The starting design was a nanobody modelled against a bacterial nucleoside 2-deoxyribosyltransferase, which it met with all three CDRs and part of its framework.

Target sequence: MAKNKVIYLSGPIMDEHLGEARAWREKAKELLRGEFKLLDPMRRKFEDHQVDSSNEIVEFDLQDIRDADIILVNYNKPSIGTSMEVFYAAHNLGKFVVAFSPFEFKDCSPWMVRYCTKILPSLESSCSYIINHFSSDIDRYE

Starting nanobody: QVQLVESGGGLVQVGGSLRLSCVVSGSVFRLNLMGWYRQAPGKRREMVADILFTGITTYAGSVKGRFTISRDNAKKTSYLQMNNVKPEDTGVYYCRLLTKGDYWGQGTQVTVSS

With each chain numbered sequentially rather than by an antibody scheme, CDR1 lay against the target's R114 and F134, and CDR2 against its K3, K5, D69, L93 and G94. CDR3 reached the target's F96, H133, F134 and the backbone between V113 and K118, while the framework chiefly met target residues S136 to R140. All structures were predictions, and every change in binding reflects a computer model's assessment of them rather than a measurement. Each trial made one substitution in the parent sequence, the best design up to that point.

The first trial, R96K, altered a CDR3 arginine that hydrogen-bonded to the backbone of the target's H133. The variant came out behind in the prediction and could not be placed reliably on the target. Lysine retained the charge, so arginine's longer reach or broader hydrogen-bonding group probably mattered.

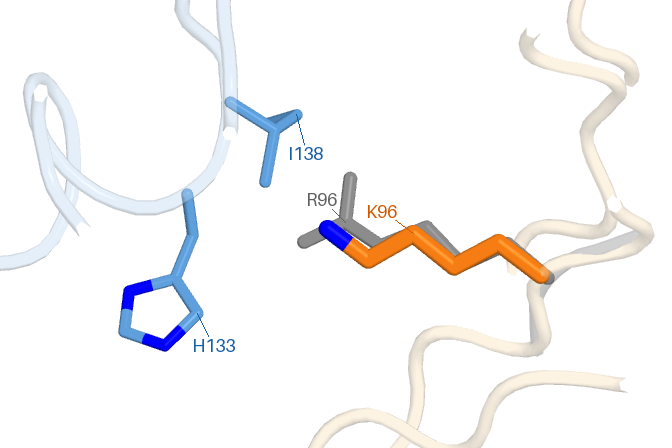
R96K overlaid on the parent pose near target H133 and I138, with the old side chain gray, the new one orange and target residues blue. Only one of the repeated predictions is pictured each time, with dashes for its possible hydrogen bonds; a bond that most other predictions lack is treated as absent in the text.

N32R changed a CDR1 asparagine that only grazed the target's G94, K95, F96 and T117. Computed binding went down sharply, and the binding mode became uncertain. A long, charged side chain may have been hard to fit so close to the target, particularly beside its K95.

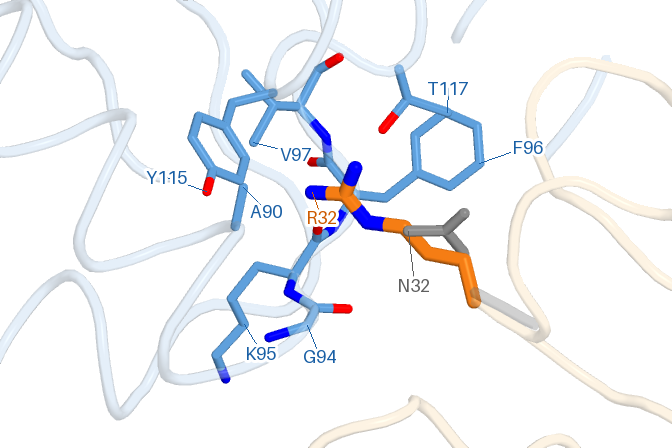
N32R overlaid on the parent pose, with target residues including G94, K95, F96 and T117.

In CDR2, D50Y replaced an aspartate that formed a salt bridge with the target's K5. This was predicted to diminish binding greatly, and no dependable complex emerged. Tyrosine removed the negative charge and added bulk, either of which could have been responsible.

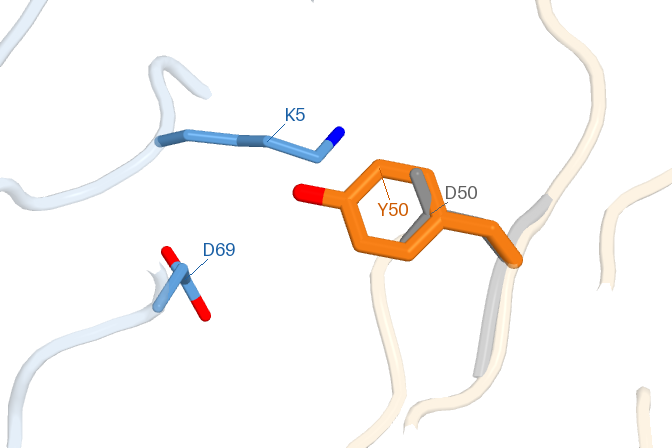
D50Y overlaid on the parent pose beside target K5 and D69.

L98A shortened a CDR3 leucine resting against the target's F96 and F134. The variant came out far behind in the prediction, with its placement unresolved. Alanine's methyl group was presumably too small to cover these aromatic rings.

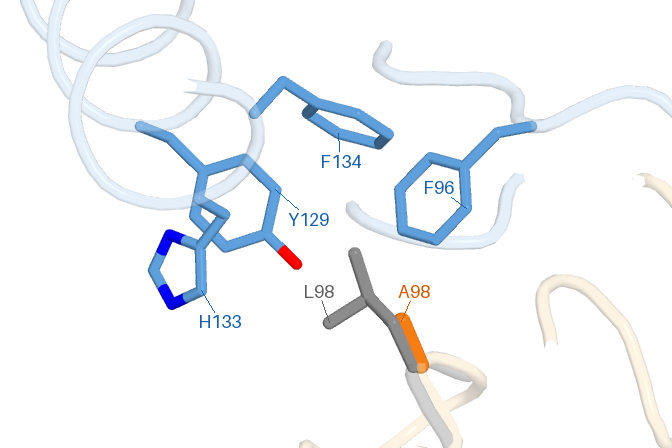
L98A overlaid on the parent pose among target F96, Y129, H133 and F134.

With R96L, the arginine bonded to the backbone of target H133 became a hydrophobic residue. Computed binding went down steeply, and the model found no convincing arrangement. Leucine's side chain cannot donate a hydrogen bond, and together with R96K the result suggested a need for arginine's particular geometry.

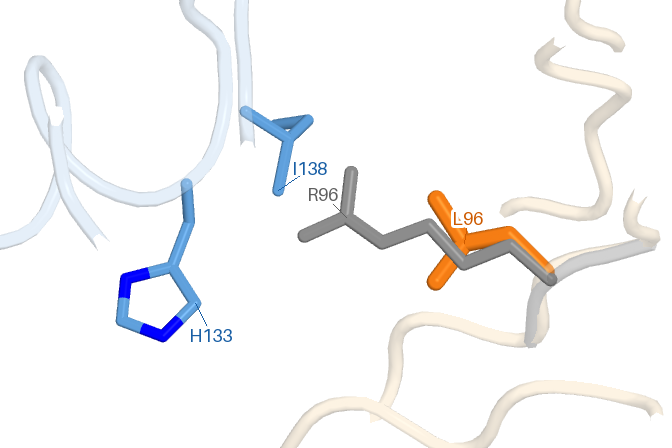
R96L overlaid on the parent pose near target H133 and I138.

L33N put an amide in place of a CDR1 leucine that lay against the target's F134. It was predicted to diminish binding severely and left the nanobody's position in doubt. Although similar in size, polar asparagine was probably a poor partner for an aromatic surface.

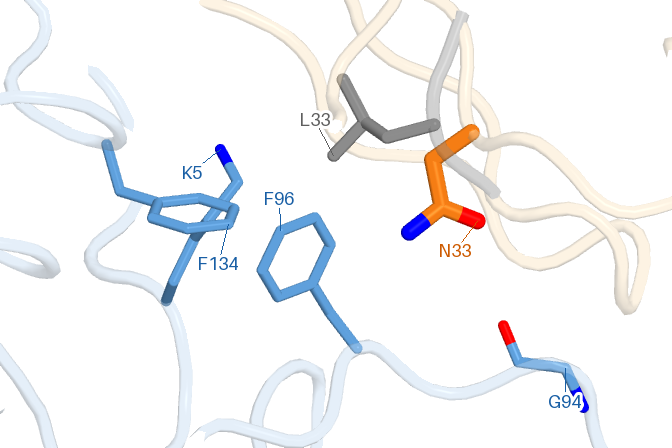
L33N overlaid on the parent pose, with target K5, G94, F96 and F134.

D50I exchanged the partner of the target's K5 for a branched aliphatic residue. In the prediction it came out far behind, without a trustworthy structure. Since isoleucine is smaller than tyrosine, lost charge now looked a likelier explanation than bulk alone.

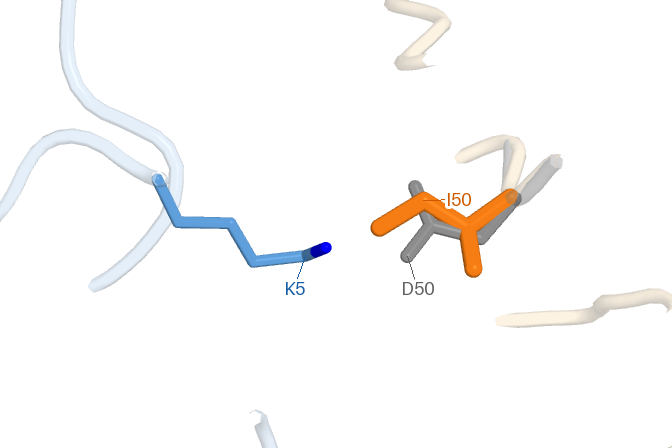
D50I overlaid on the parent pose beside target K5.

K100L altered a CDR3 lysine that hydrogen-bonded to the backbone of the target's V113 and C116, while its own backbone bonded to target K118. Computed binding went down heavily, and no reliable orientation was found. The lysine's amino group likely suited backbone carbonyls exposed where a target helix gives way to a loop, an interaction leucine could not supply.

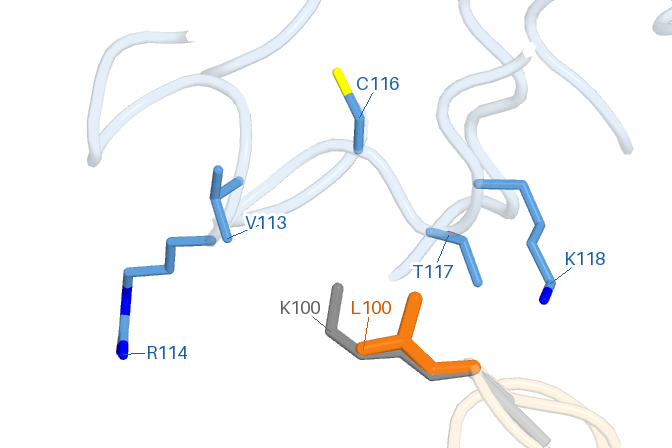
K100L overlaid on the parent pose, with target V113, R114, C116, T117 and K118.

D50A cut the aspartate paired with target K5 back to a methyl group. A large drop in binding was predicted, again with no well-defined complex. Large, medium and small neutral residues had now fared alike, pointing to the salt bridge as the common loss.

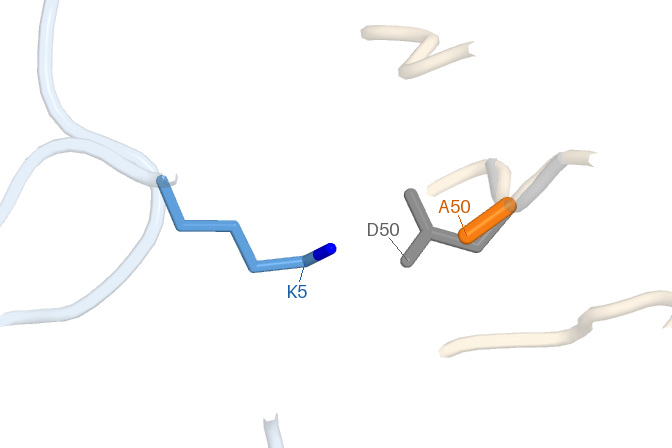
D50A overlaid on the parent pose beside target K5.

F29M replaced a CDR1 phenylalanine that leaned on the target's R114. Computed binding stayed about level, and the parent sequence was retained. Methionine made the same contact, although a backbone hydrogen bond between the nanobody's R45 and the target's D139 disappeared. A flexible hydrophobic chain apparently served about as well as a ring against the arginine.

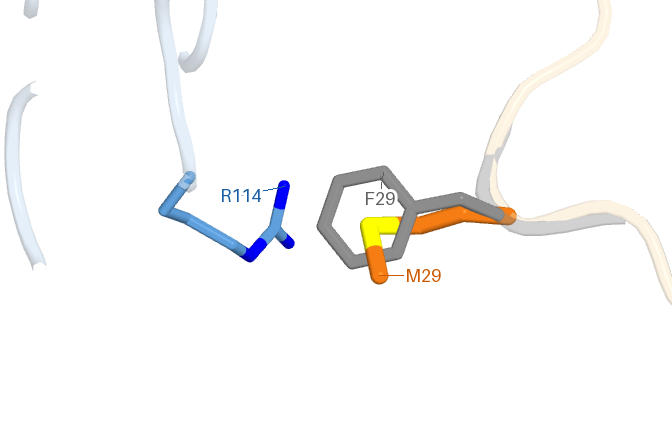
F29M beside target R114.

L52F enlarged a CDR2 leucine that touched the target's D69. The variant came out ahead in the prediction and became the parent sequence. The ring kept D69 and also reached the target's K5, I70 and F134, while the nanobody's T54 shifted its packing from target L93 to K95. Phenylalanine probably filled a largely nonpolar space that leucine had left open.

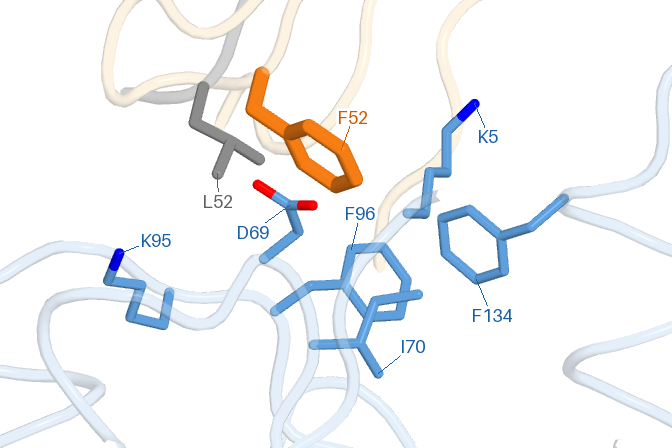
L52F among target K5, D69, I70, K95, F96 and F134.

L33F introduced a ring at the CDR1 leucine contacting target F134. It was predicted to boost binding and was carried forward alongside L52F. The new side chain lay against the target's K5 and F96 as well as F134. Elsewhere, the nanobody's F29 gained contact with target Y115, and its D102 lost contact with target H133. Taken with L33N, this suggested that the site rewarded hydrophobic coverage.

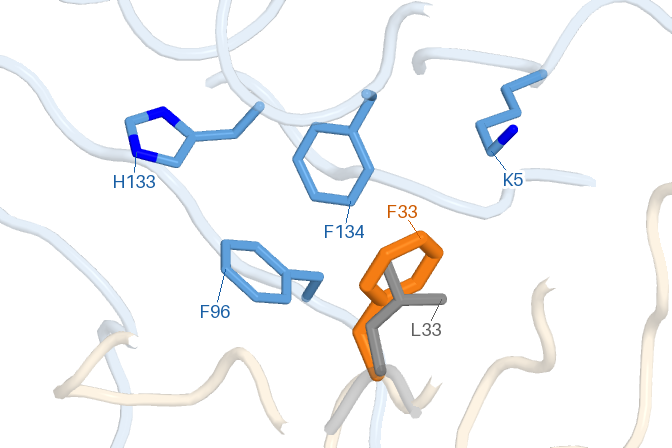
L33F among target K5, F96, H133 and F134.

T99F enlarged a CDR3 threonine that made only marginal contact with the target's F96 and T117. Computed binding went down markedly, and the complex could not be modelled with confidence. The sparse original contacts did not explain this, though the ring may have crowded the target or distorted the loop bearing the nanobody's L98 and K100.

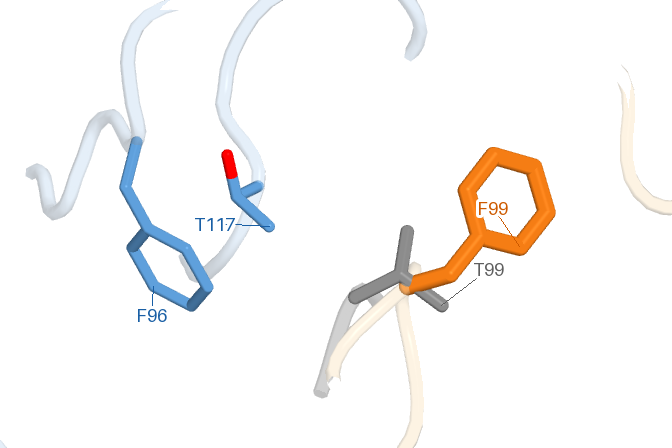
T99F overlaid on the parent pose near target F96 and T117.

I56S placed a small polar residue in CDR2, where isoleucine had just brushed the target's K3 and D69. This variant came out far ahead in the prediction and became the new parent sequence. Serine formed a hydrogen bond to target D69, and its hydroxyl probably suited these charged surroundings better than a hydrocarbon had.

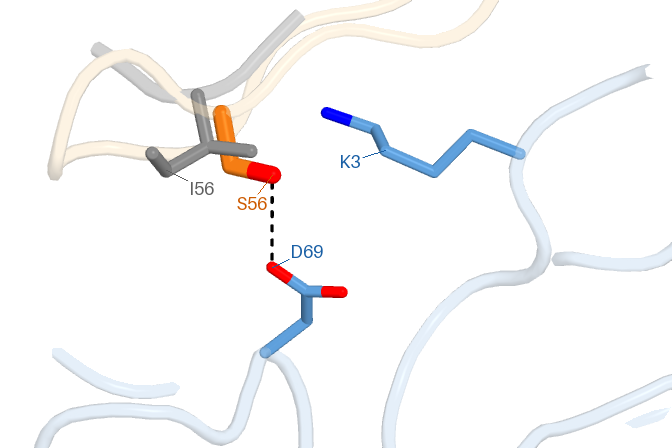
I56S beside target K3 and D69.

F52Y added a hydroxyl to the CDR2 ring lying against the target's K5, D69, I70 and F134. The substitution was predicted to diminish binding greatly, and no credible pose resulted. A space that accepted leucine and favored phenylalanine may have offered neither room nor a partner for the hydroxyl.

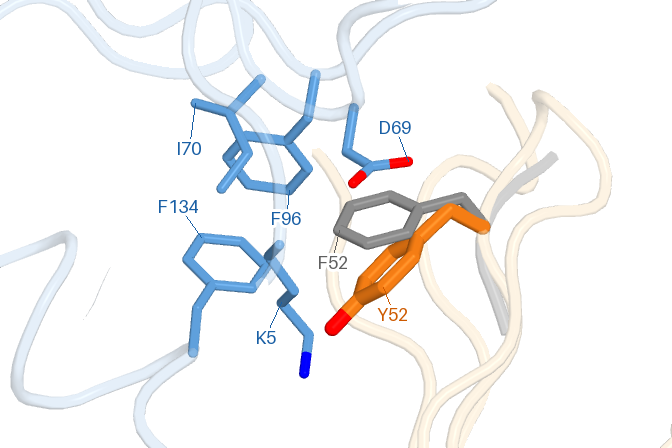
F52Y overlaid on the parent pose among target K5, D69, I70, F96 and F134.

The best design overall therefore carried L33F/L52F/I56S. It came out far ahead of the start in the prediction, with a confidently modelled interface.

Final nanobody: QVQLVESGGGLVQVGGSLRLSCVVSGSVFRLNFMGWYRQAPGKRREMVADIFFTGSTTYAGSVKGRFTISRDNAKKTSYLQMNNVKPEDTGVYYCRLLTKGDYWGQGTQVTVSS

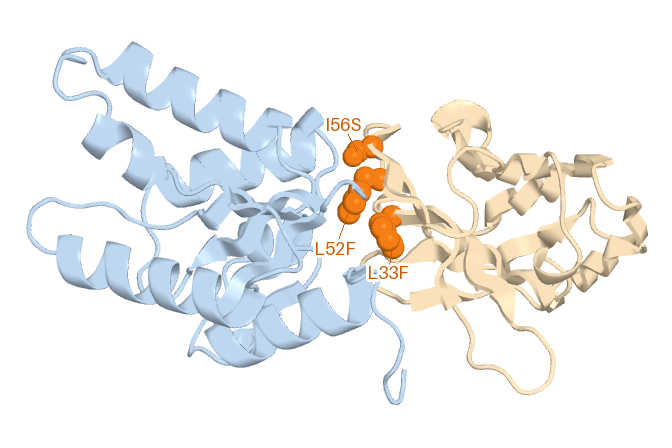
The final complex, with the target pale blue, the nanobody pale orange and the substituted side chains as orange spheres.

For this target, the predictions favored a hydrophobic core in which the nanobody's F33, F52 and L98 covered the target's I70, F96 and F134. Around it they favored specific polar partners: aspartate at nanobody position 50 for target K5, serine at 56 for D69, arginine at 96 for H133, and lysine at 100 for the backbone from V113 to C116. Position 29 accepted either phenylalanine or methionine.

The predictions argued against neutralizing position 50, replacing the arginine at 96 even with lysine, or putting leucine at 100. They likewise disfavored shrinking position 98 or introducing polarity at 33 or 52. Bulky residues at 32 and 99 were also best avoided, and in the final model the nanobody's N32 hydrogen-bonded to the backbone of target G94 and K95, so a light initial contact did not imply spare room.